Client: What surface of the target does this binder cover?

Consultant: A largely helical face of bacterial ribosomal protein bL9, with a tyrosine-rich patch bordered by arginines and a second patch along another helix. The binder is a 77-residue, three-helix miniprotein. All structures and binding outcomes here are computed predictions, not measurements.

Client: The target sequence is: MRLILRRRVERLGNVGDVVEVNDGYARNYLLPYGFAYPYSVENIKRVEKEKKRMAERYQSHLAKMGELKEALETTSCTVTVRATEDGKLFGSVTAAMIAEELKKKGLPVEEAMIRLEAPIKELGVYEVLVHLAEEIEARLRLWVVEQEE

The starting binder is: SSDLYEDILEHLEKDAETVSEELQEEVQALIDMAKELVKMAEKAENIPYFDLDKFDEAADELHAALMAFVDKLEAQQ

Backbone model:
């Protein structure tokens, strides 16, 4: 049976490739599990349209992440905490606390996106990496300052 | 787009009814992975900054495991 691939299949080929396989393999596995369509002029066009739509969706996602990166790199994040006279915190600043402060500024960053090696235990200014996409990271300037009474 | 992972889940559930006892744990693992991808697909549509790289990684893992499962089914014929 001739098929057109909807997904890369390591032993068969890439998206859009036309392959010849055993009829049973096609009908029992490749077609029902969504790896391929039957070969036809209509299905060639269908695969190209799906491929284009997926690429456009991913590019739109990357553009949104680029905008969020710009906003994060131009916006200072301030966390106010209690500290001792020598600048040590009674607790610590965690990724969850940073995410909460960013949400208050309208920057919807999830805790899991924040790359913090260890909780912050001293007052100061920090650069925190925020993972937005595979090749997009934001450098967030974080101000850990003493709470005013 | 389409209900791809829901269709995969449905076919896995059918295959689970007929696979050998040796493959029951493997097909159940595939079912669990497919269920997770269904949930991720819904989140990807409804959450503006959902991590699509994480979704793609989970999808690649399912498809690789599914191909390995298919190879075992063919070897038993």
């Amino acid at each position: 049976m001739r098929l057109i691939l909807r997904r890369r299949v390591e032993r068969l080929g890439n998206v859009g490739d036309v392959v010849e396989v055993n009829d049973g393999y096609a009908r029992n596995y490749l077609l029902p599990y969504g790896f391929a369509y039957p070969y036809s002029v209509e299905n060639i066009k269908r695969v190209e349209k799906e491929k284009k739509r997926m690429a456009e969706r991913y590019q739109s996602h990357l553009a949104k992440m680029g905008e969020l990166k710009e906003a994060l790199e131009t916006t200072s994040c301030t966390v106010t905490v209690r500290a001792t006279e020598d600048g040590k915190l009674f607790g610590s600043v965690t990724a969850a606390m940073i995410a909460e402060e960013l949400k208050k500024k309208g920057l919807p960053v999830e805790e899991a996106m924040i790359r913090l090696e260890a909780p912050i235990k001293e007052l100061g200014v920090y650069e925190v990496l925020v993972h937005l996409a595979e090749e997009i990271e934001a450098r967030l300037r974080l101000w850990v300052v003493e709470q005013e009474e | 787009s389409s209900d791809l992972y829901e269709d995969i889940l449905e076919h896995l559930e059918k295959d689970a009814e007929t696979v050998s006892e040796e493959l029951q744990e493997e097909v159940q693992a595939l079912i669990d992975m497919a269920k997770e991808l269904v949930k991720m697909a819904e989140k990807a549509e409804n959450i503006p900054y959902f991590d699509l790289d994480k979704f793609d990684e989970a999808a690649d893992e399912l498809h690789a495991a599914l191909m390995a499962f298919v190879d075992k089914l063919e070897a038993q014929q």

How do they fit together?

Consultant: The binder's first and third helices surround target Y25, Y29, Y33 and F35, while binder D60 and D71 form salt bridges with target R7 and R11. At the second patch, binder Y49, L52 and D53 meet the target helix running through Y58 to L68. Each mutant is compared with its parent, the best binder so far.

Client: Does H11R with E74A improve binding to the target?

Consultant: No, predicted binding is worse. In the parent, H11 on the first helix rests against target P32 and Y33, and E74 on the third lies against target Y25. The mutant has no reliably predicted placement, so contacts cannot show which mutation is responsible. The parent stays.

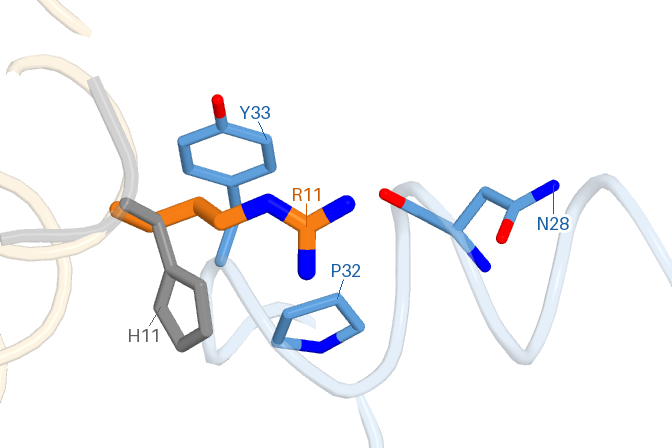
H11R overlaid on the parent's pose near target N28, P32 and Y33, with the old side chain gray, the new one orange and target residues blue. Here and below, any dashes link polar atoms that lie close in one sampled model; some don't hold up in repeat predictions, and the text doesn't count them.

Client: How do S1F and D15S alter the way the binder recognises the target?

Consultant: Predicted recognition worsens. Binder S1 has no stable contact, but D15 hydrogen-bonds to target Y33. A shorter, uncharged serine may fail to hold that bond, although the mutant's position is too uncertain to tell. Neither mutation is kept.

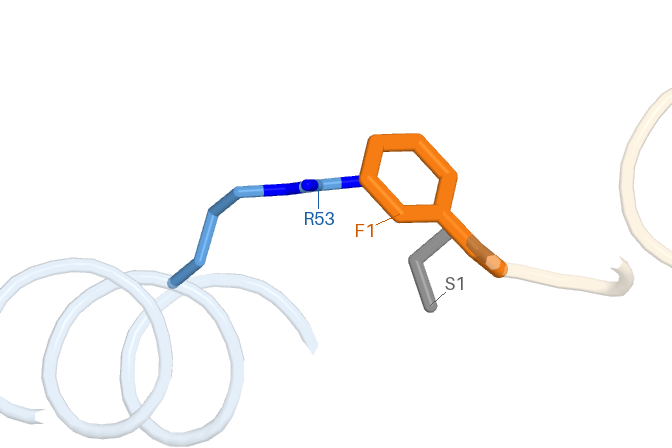
S1F with target R53.

Client: Tell me whether E45L with F50H affects how the binder binds.

Consultant: It seems to: modelled binding weakens, and the pair is dropped. Binder E45, on the second helix, only grazes target R57, and F50, in the following loop, grazes target H61. Such light contacts don't explain the loss, and the mutant has no dependable docking to inspect.

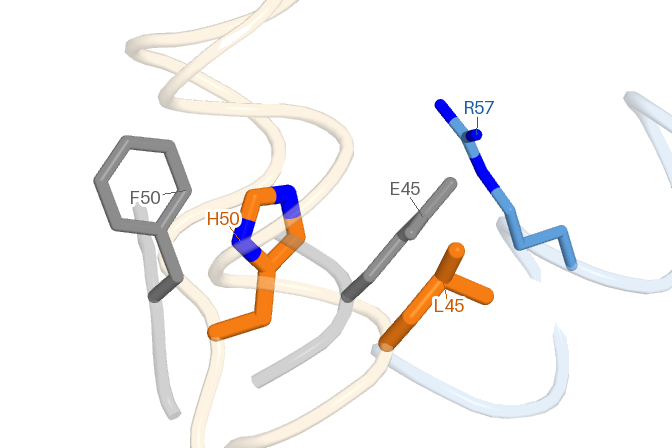
F50H and E45L with target R57.

Client: Say we engineer in Y49R and H63Y. Gain, loss, or no real change?

Consultant: A large predicted loss, so the parent stands. Its loop residue Y49 nestles among target K64, M65, L68 and P108, while its H63 hydrogen-bonds to target R7 and touches F35. The mutant cannot be placed reliably. Arginine may be repelled by target K64, and tyrosine may be too bulky beside target R7, so both patches could suffer.

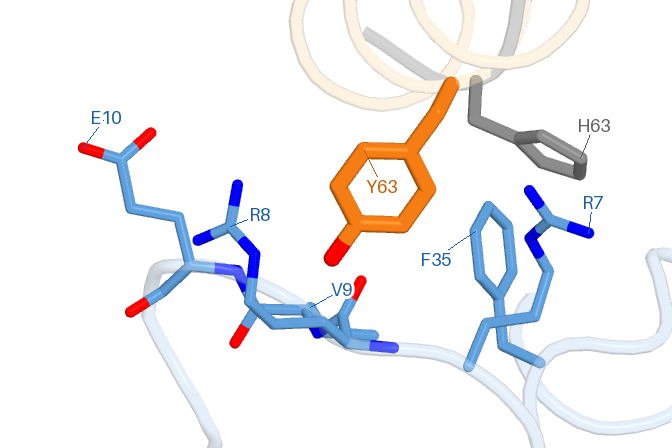
H63Y overlaid on the parent's pose near target R7, V9 and F35.

Client: True or false: the L12F, E74Y mutant would outperform the parent.

Consultant: False, it is expected to underperform and is set aside. Binder L12 sits against target Y33, and binder E74 against target Y25. Larger aromatic rings might crowd those tyrosines, but no trustworthy arrangement emerges to confirm it.

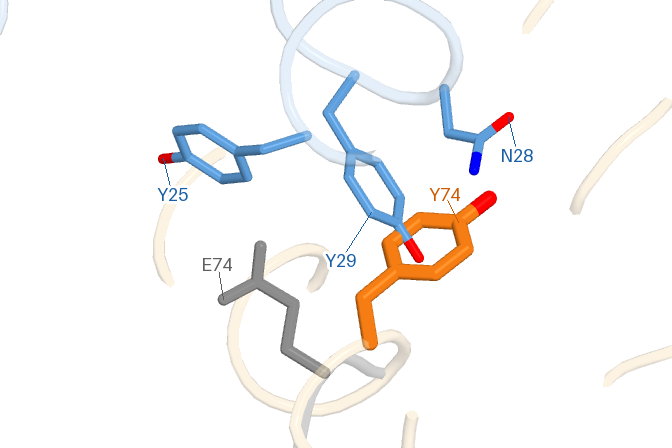
E74Y overlaid on the parent's pose near target Y25, N28 and Y29.

Client: Is binding worse or better with Y5W and D15E?

Consultant: Worse in the prediction, so neither is kept. On the binder's first helix, Y5 brushes target R7 and D15 bonds to target Y33; the mutant's contacts are uncertain. Glutamate keeps the charge but adds length. Since serine also featured in a loss, aspartate's reach may matter, though each replacement comes with a second mutation.

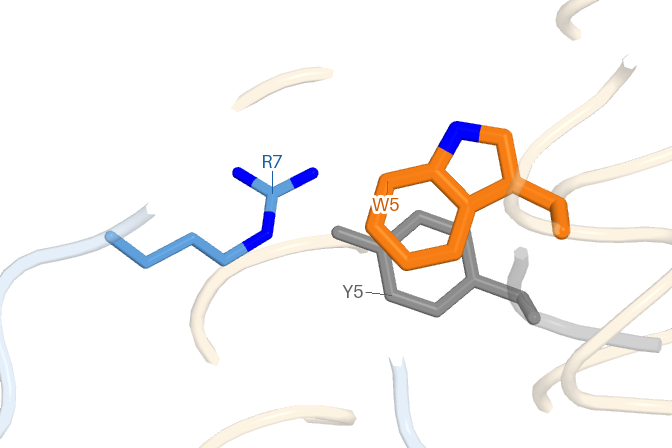
Y5W with target R7.

Client: Does L66M with Q77E improve binding?

Consultant: No, computed binding is far worse, and the parent remains. Binder L66, on the third helix, fits against target Y33 and F35, while the terminal Q77 just reaches target Y29. The mutant finds no convincing placement. Branched leucine plausibly fills that aromatic corner better than flexible methionine, but Q77E could contribute.

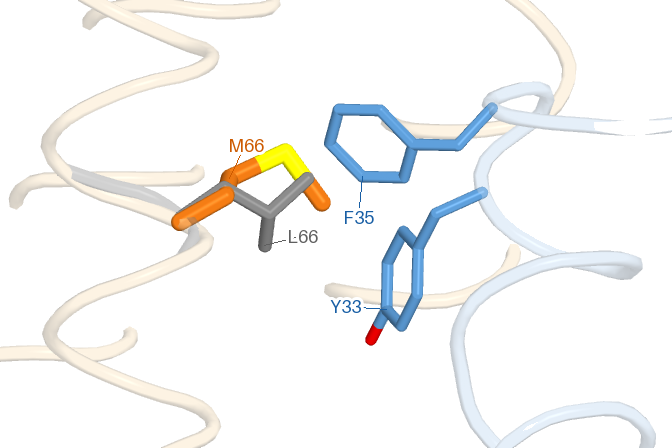
L66M overlaid on the parent's pose near target Y33 and F35.

Client: How do L4E and H11R alter recognition?

Consultant: Predicted recognition improves, and this mutant becomes the parent. Binder L4 touched target G34, whereas E4 forms salt bridges with target R6 and R7. Binder R11 keeps histidine's packing against target P32 and Y33 and adds a hydrogen bond to the backbone of target N28. Binder M67, V70 and E74 gain contacts with target L30, Y33 and Y29 respectively, although binder D60 loses its bridge to target R7 and binder H63 leaves target F35.

H11R was part of a loss alongside E74A, which suggests that the acid facing two arginines matters, but neither mutation is isolated.

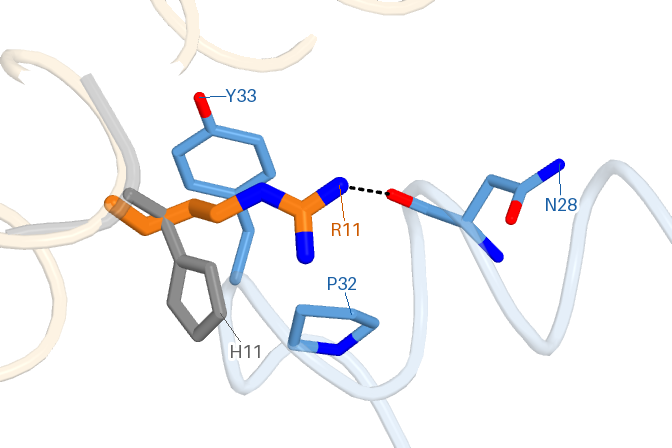
H11R with target N28, P32 and Y33.

Client: Tell me whether D15E with D53S affects binding.

Consultant: It seems to: predicted binding weakens, and both are discarded. Binder E15 only skims target Y33, losing aspartate's hydrogen bond. On the third helix, S53 gives up D53's hydrogen bonds to target Y58 and the backbone of target E134. Removing an acid near E134 should ease repulsion, but apparently not enough to offset the lost bonds.

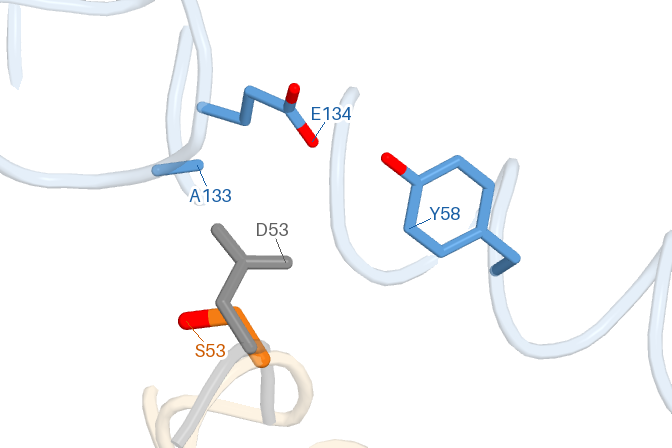
D53S with target Y58, A133 and E134.

Client: Say we introduce D56F and E74A. Gain, loss, or no real change?

Consultant: A predicted gain, and both pass into the parent. On the binder's third helix, D56 hardly reached target Y58, but F56 lies against both M54 and Y58 of the target. A nonpolar ring suits that methionine and tyrosine surface, which may explain the gain. Binder A74 retains contact with target Y25 and Y29 without placing a charge there, so it may help too. The parent now carries both H11R and E74A, the pair that hurt the starting binder, so context appears to matter.

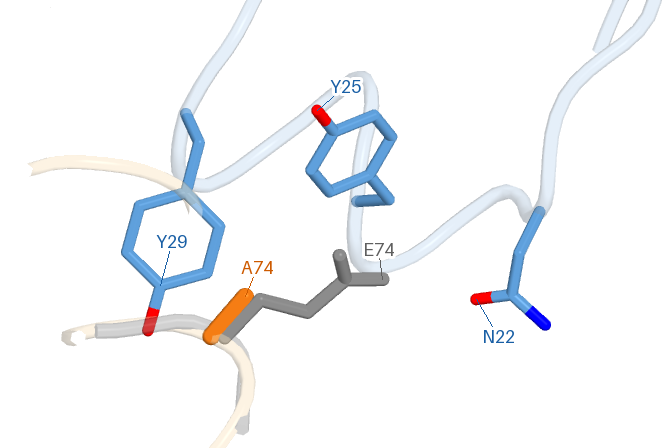
E74A with target N22, Y25 and Y29.

Client: True or false: the F56D, V70K mutant would outperform the parent.

Consultant: False, it is predicted to fall far behind and is rejected. F56D removes the ring against target M54 and Y58, and V70K puts a long, charged side chain where valine meets target Y29 and Y33. No reliable complex emerges. Earlier parents docked with D56, so the lysine is a likely additional cause.

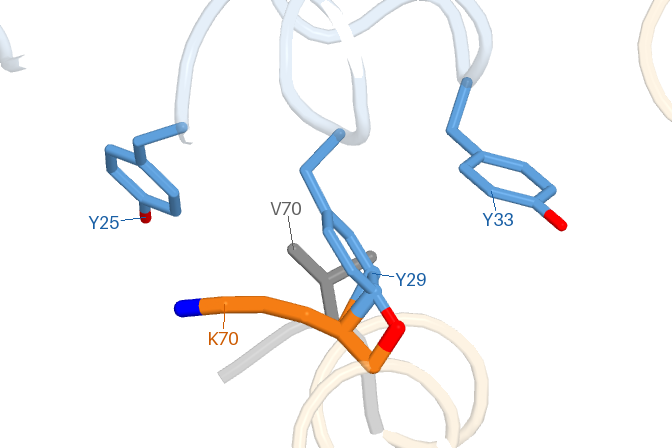
V70K with target Y25, Y29 and Y33.

Client: Is binding worse or better with E25D and E45D?

Consultant: Neither; predicted binding is about the same, and the parent stays. Both lie on the binder's second helix, where position 25 makes no lasting contact either way. D45 turns a glancing contact with target R57 into a salt bridge, perhaps worth little because water competes for both charges.

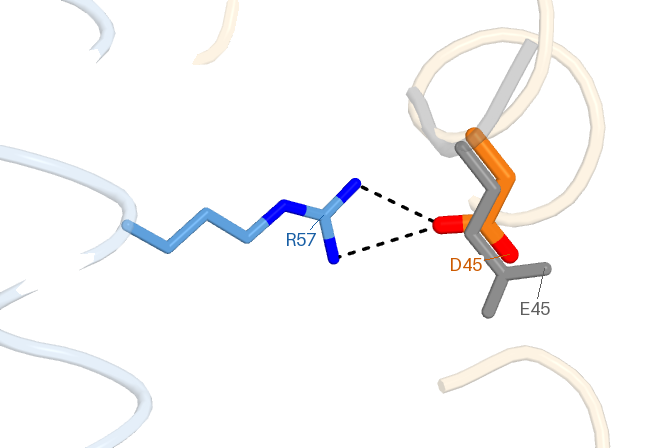
E45D with target R57.

Client: Does F50W with L52H improve binding?

Consultant: No, modelled binding is far worse, and neither is kept. Binder F50 grazed target H61 and M65, while W50 grazes only H61. Binder L52 lay against target Y58 and H61, but H52 keeps only H61, and binder D53 loses its hydrogen bond to target Y58. Polar histidine may loosen the hold on that tyrosine, though the bulkier tryptophan could also disturb the loop.

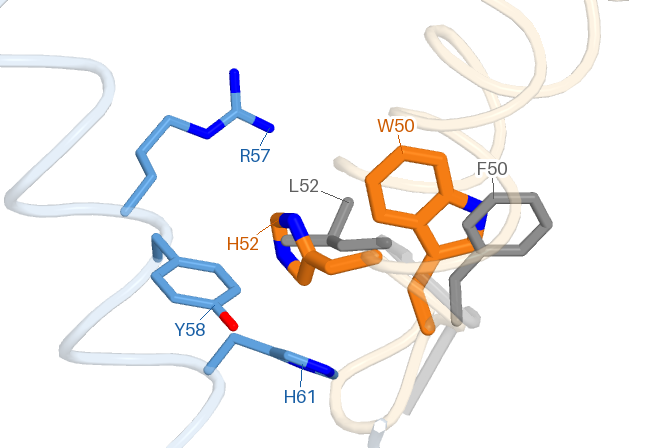
L52H and F50W with target R57, Y58 and H61.

Client: How do N46K and M67I alter recognition?

Consultant: Predicted recognition is essentially unchanged, so the parent is retained. Binder position 46, ending the second helix, has no consistent partner before or after. On the third helix, I67 keeps methionine's contacts with target V9 and F35 but loses L30, while binder V70 picks up target Y25, possibly an even trade.

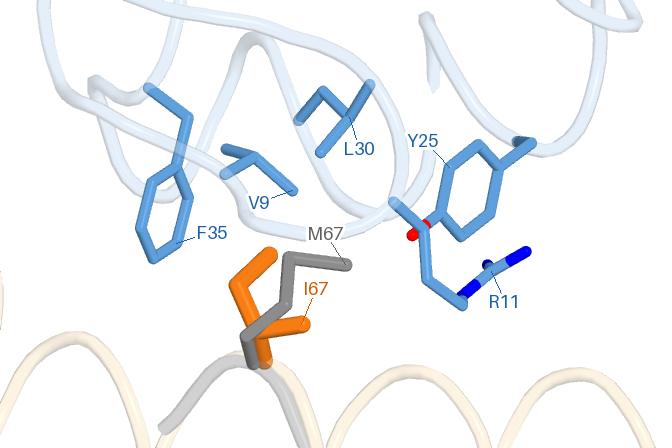
M67I with target V9, Y25, L30 and F35.

Client: Tell me whether I47N with M67I affects binding.

Consultant: It seems to: predicted binding improves, making this mutant the parent. Binder I67 again holds target V9 and F35 without L30, and binder V70 again gains target Y25. Neither isoleucine nor asparagine at loop position 47 steadily touches the target, but the neighbouring P48 now makes a backbone hydrogen bond to target H61 and leans on target K64. Since M67I with N46K only tied, I47N probably helps by letting the loop settle differently.

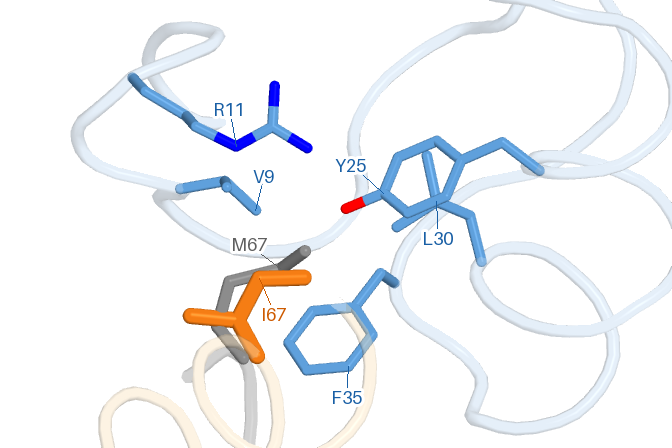
M67I with target V9, Y25, L30 and F35.

Client: Say we make D3E and K35E. Gain, loss, or no real change?

Consultant: No real change is predicted, and the pair is left out. Neither position, on the first and second helices, engages the target before or after. Elsewhere, binder I8 gains contact with target Y33 while binder P48 loses target K64.

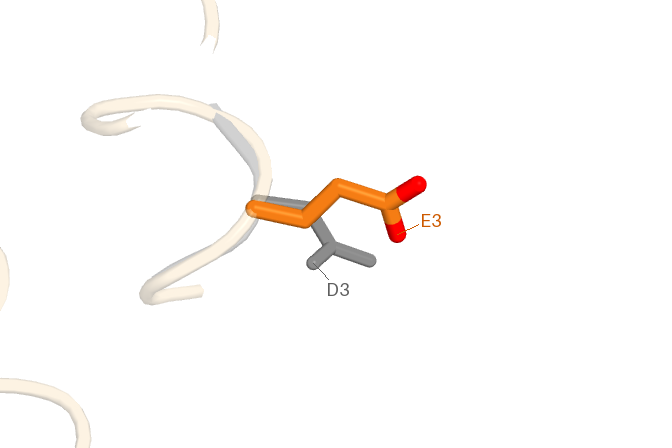
D3E, with no target residue close enough to draw.

Client: True or false: the A29N, K39E mutant would outperform the parent.

Consultant: False, the two are expected to tie, so the parent stays. Both positions are on the binder's second helix, and neither the old nor the new side chains hold on to the target.

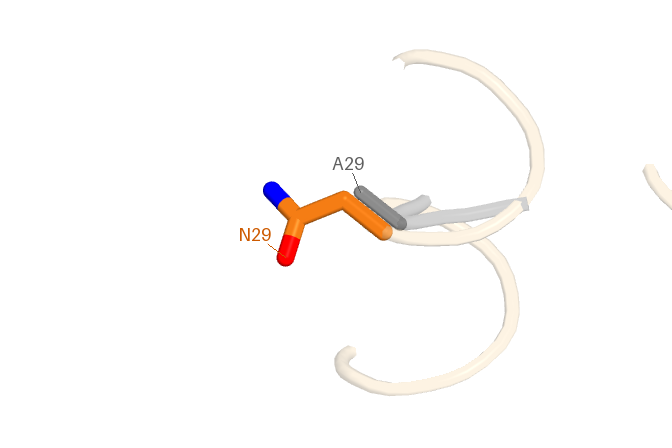
A29N, with no target residue near enough to show.

Client: Is binding worse or better with K35E and A64E?

Consultant: Neither; computed binding is about level, and the parent is kept. Binder positions 35 and 64 have no stable contact in either form. Although 64 lies on the helix that supplies much of the interface, its side chain presumably points clear.

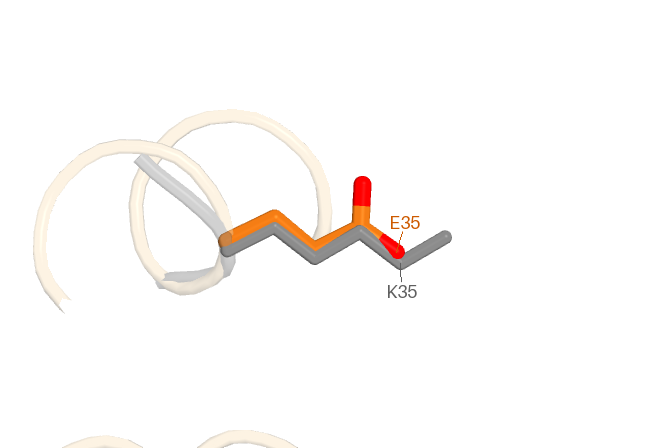
K35E, with no target residue within drawing range.

Client: Which design comes out best overall?

Consultant: The one carrying L4E, H11R, I47N, D56F, M67I and E74A. It has a confidently modelled interface and is predicted to bind far better than the start. Its sequence is: SSDEYEDILERLEKDAETVSEELQEEVQALIDMAKELVKMAEKAENNPYFDLDKFFEAADELHAALIAFVDKLAAQQ

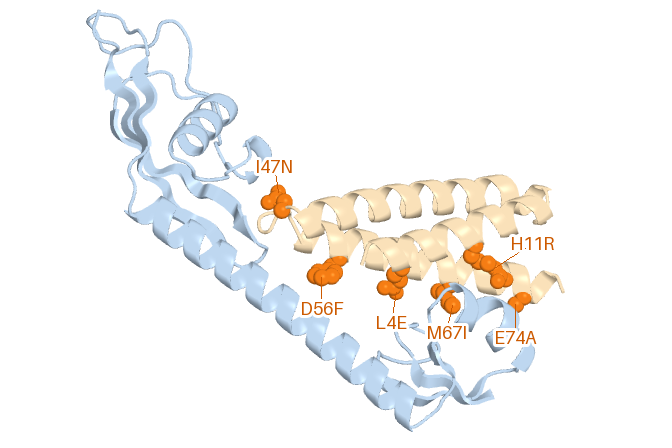
The whole final complex, with the target pale blue, the binder pale orange and side chains that differ from the start as orange spheres.

Client: What does this target want from a binder?

Consultant: The predictions favor aliphatic side chains over target V9, Y25, Y29, Y33 and F35, supplied by binder L12, L66, I67, V70, L73 and A74. Around them they favor matched polar groups: binder E4 facing target R6 and R7, binder H63 bonding to target R7, and binder D71 pairing with target R11. Binder R11 reaches the backbone of target N28, while binder D15 and Q77 bond to target Y33 and Y29 respectively.

At the second patch, they favor binder Y49 against target M65, L68 and P108, with the loop placed so that binder P48 meets target H61. Target Y58 is best enclosed by the binder's nonpolar L52 and F56 and hydrogen-bonding D53.

Because the mutations come in pairs, individual warnings are inferences. The predictions argue against positive charge at binder positions 49 and 70, histidine at 52, methionine at 66, larger aromatic side chains at 12 and 63, and replacing the aspartates at 15 and 53. Changing charges away from the interface brings little predicted benefit.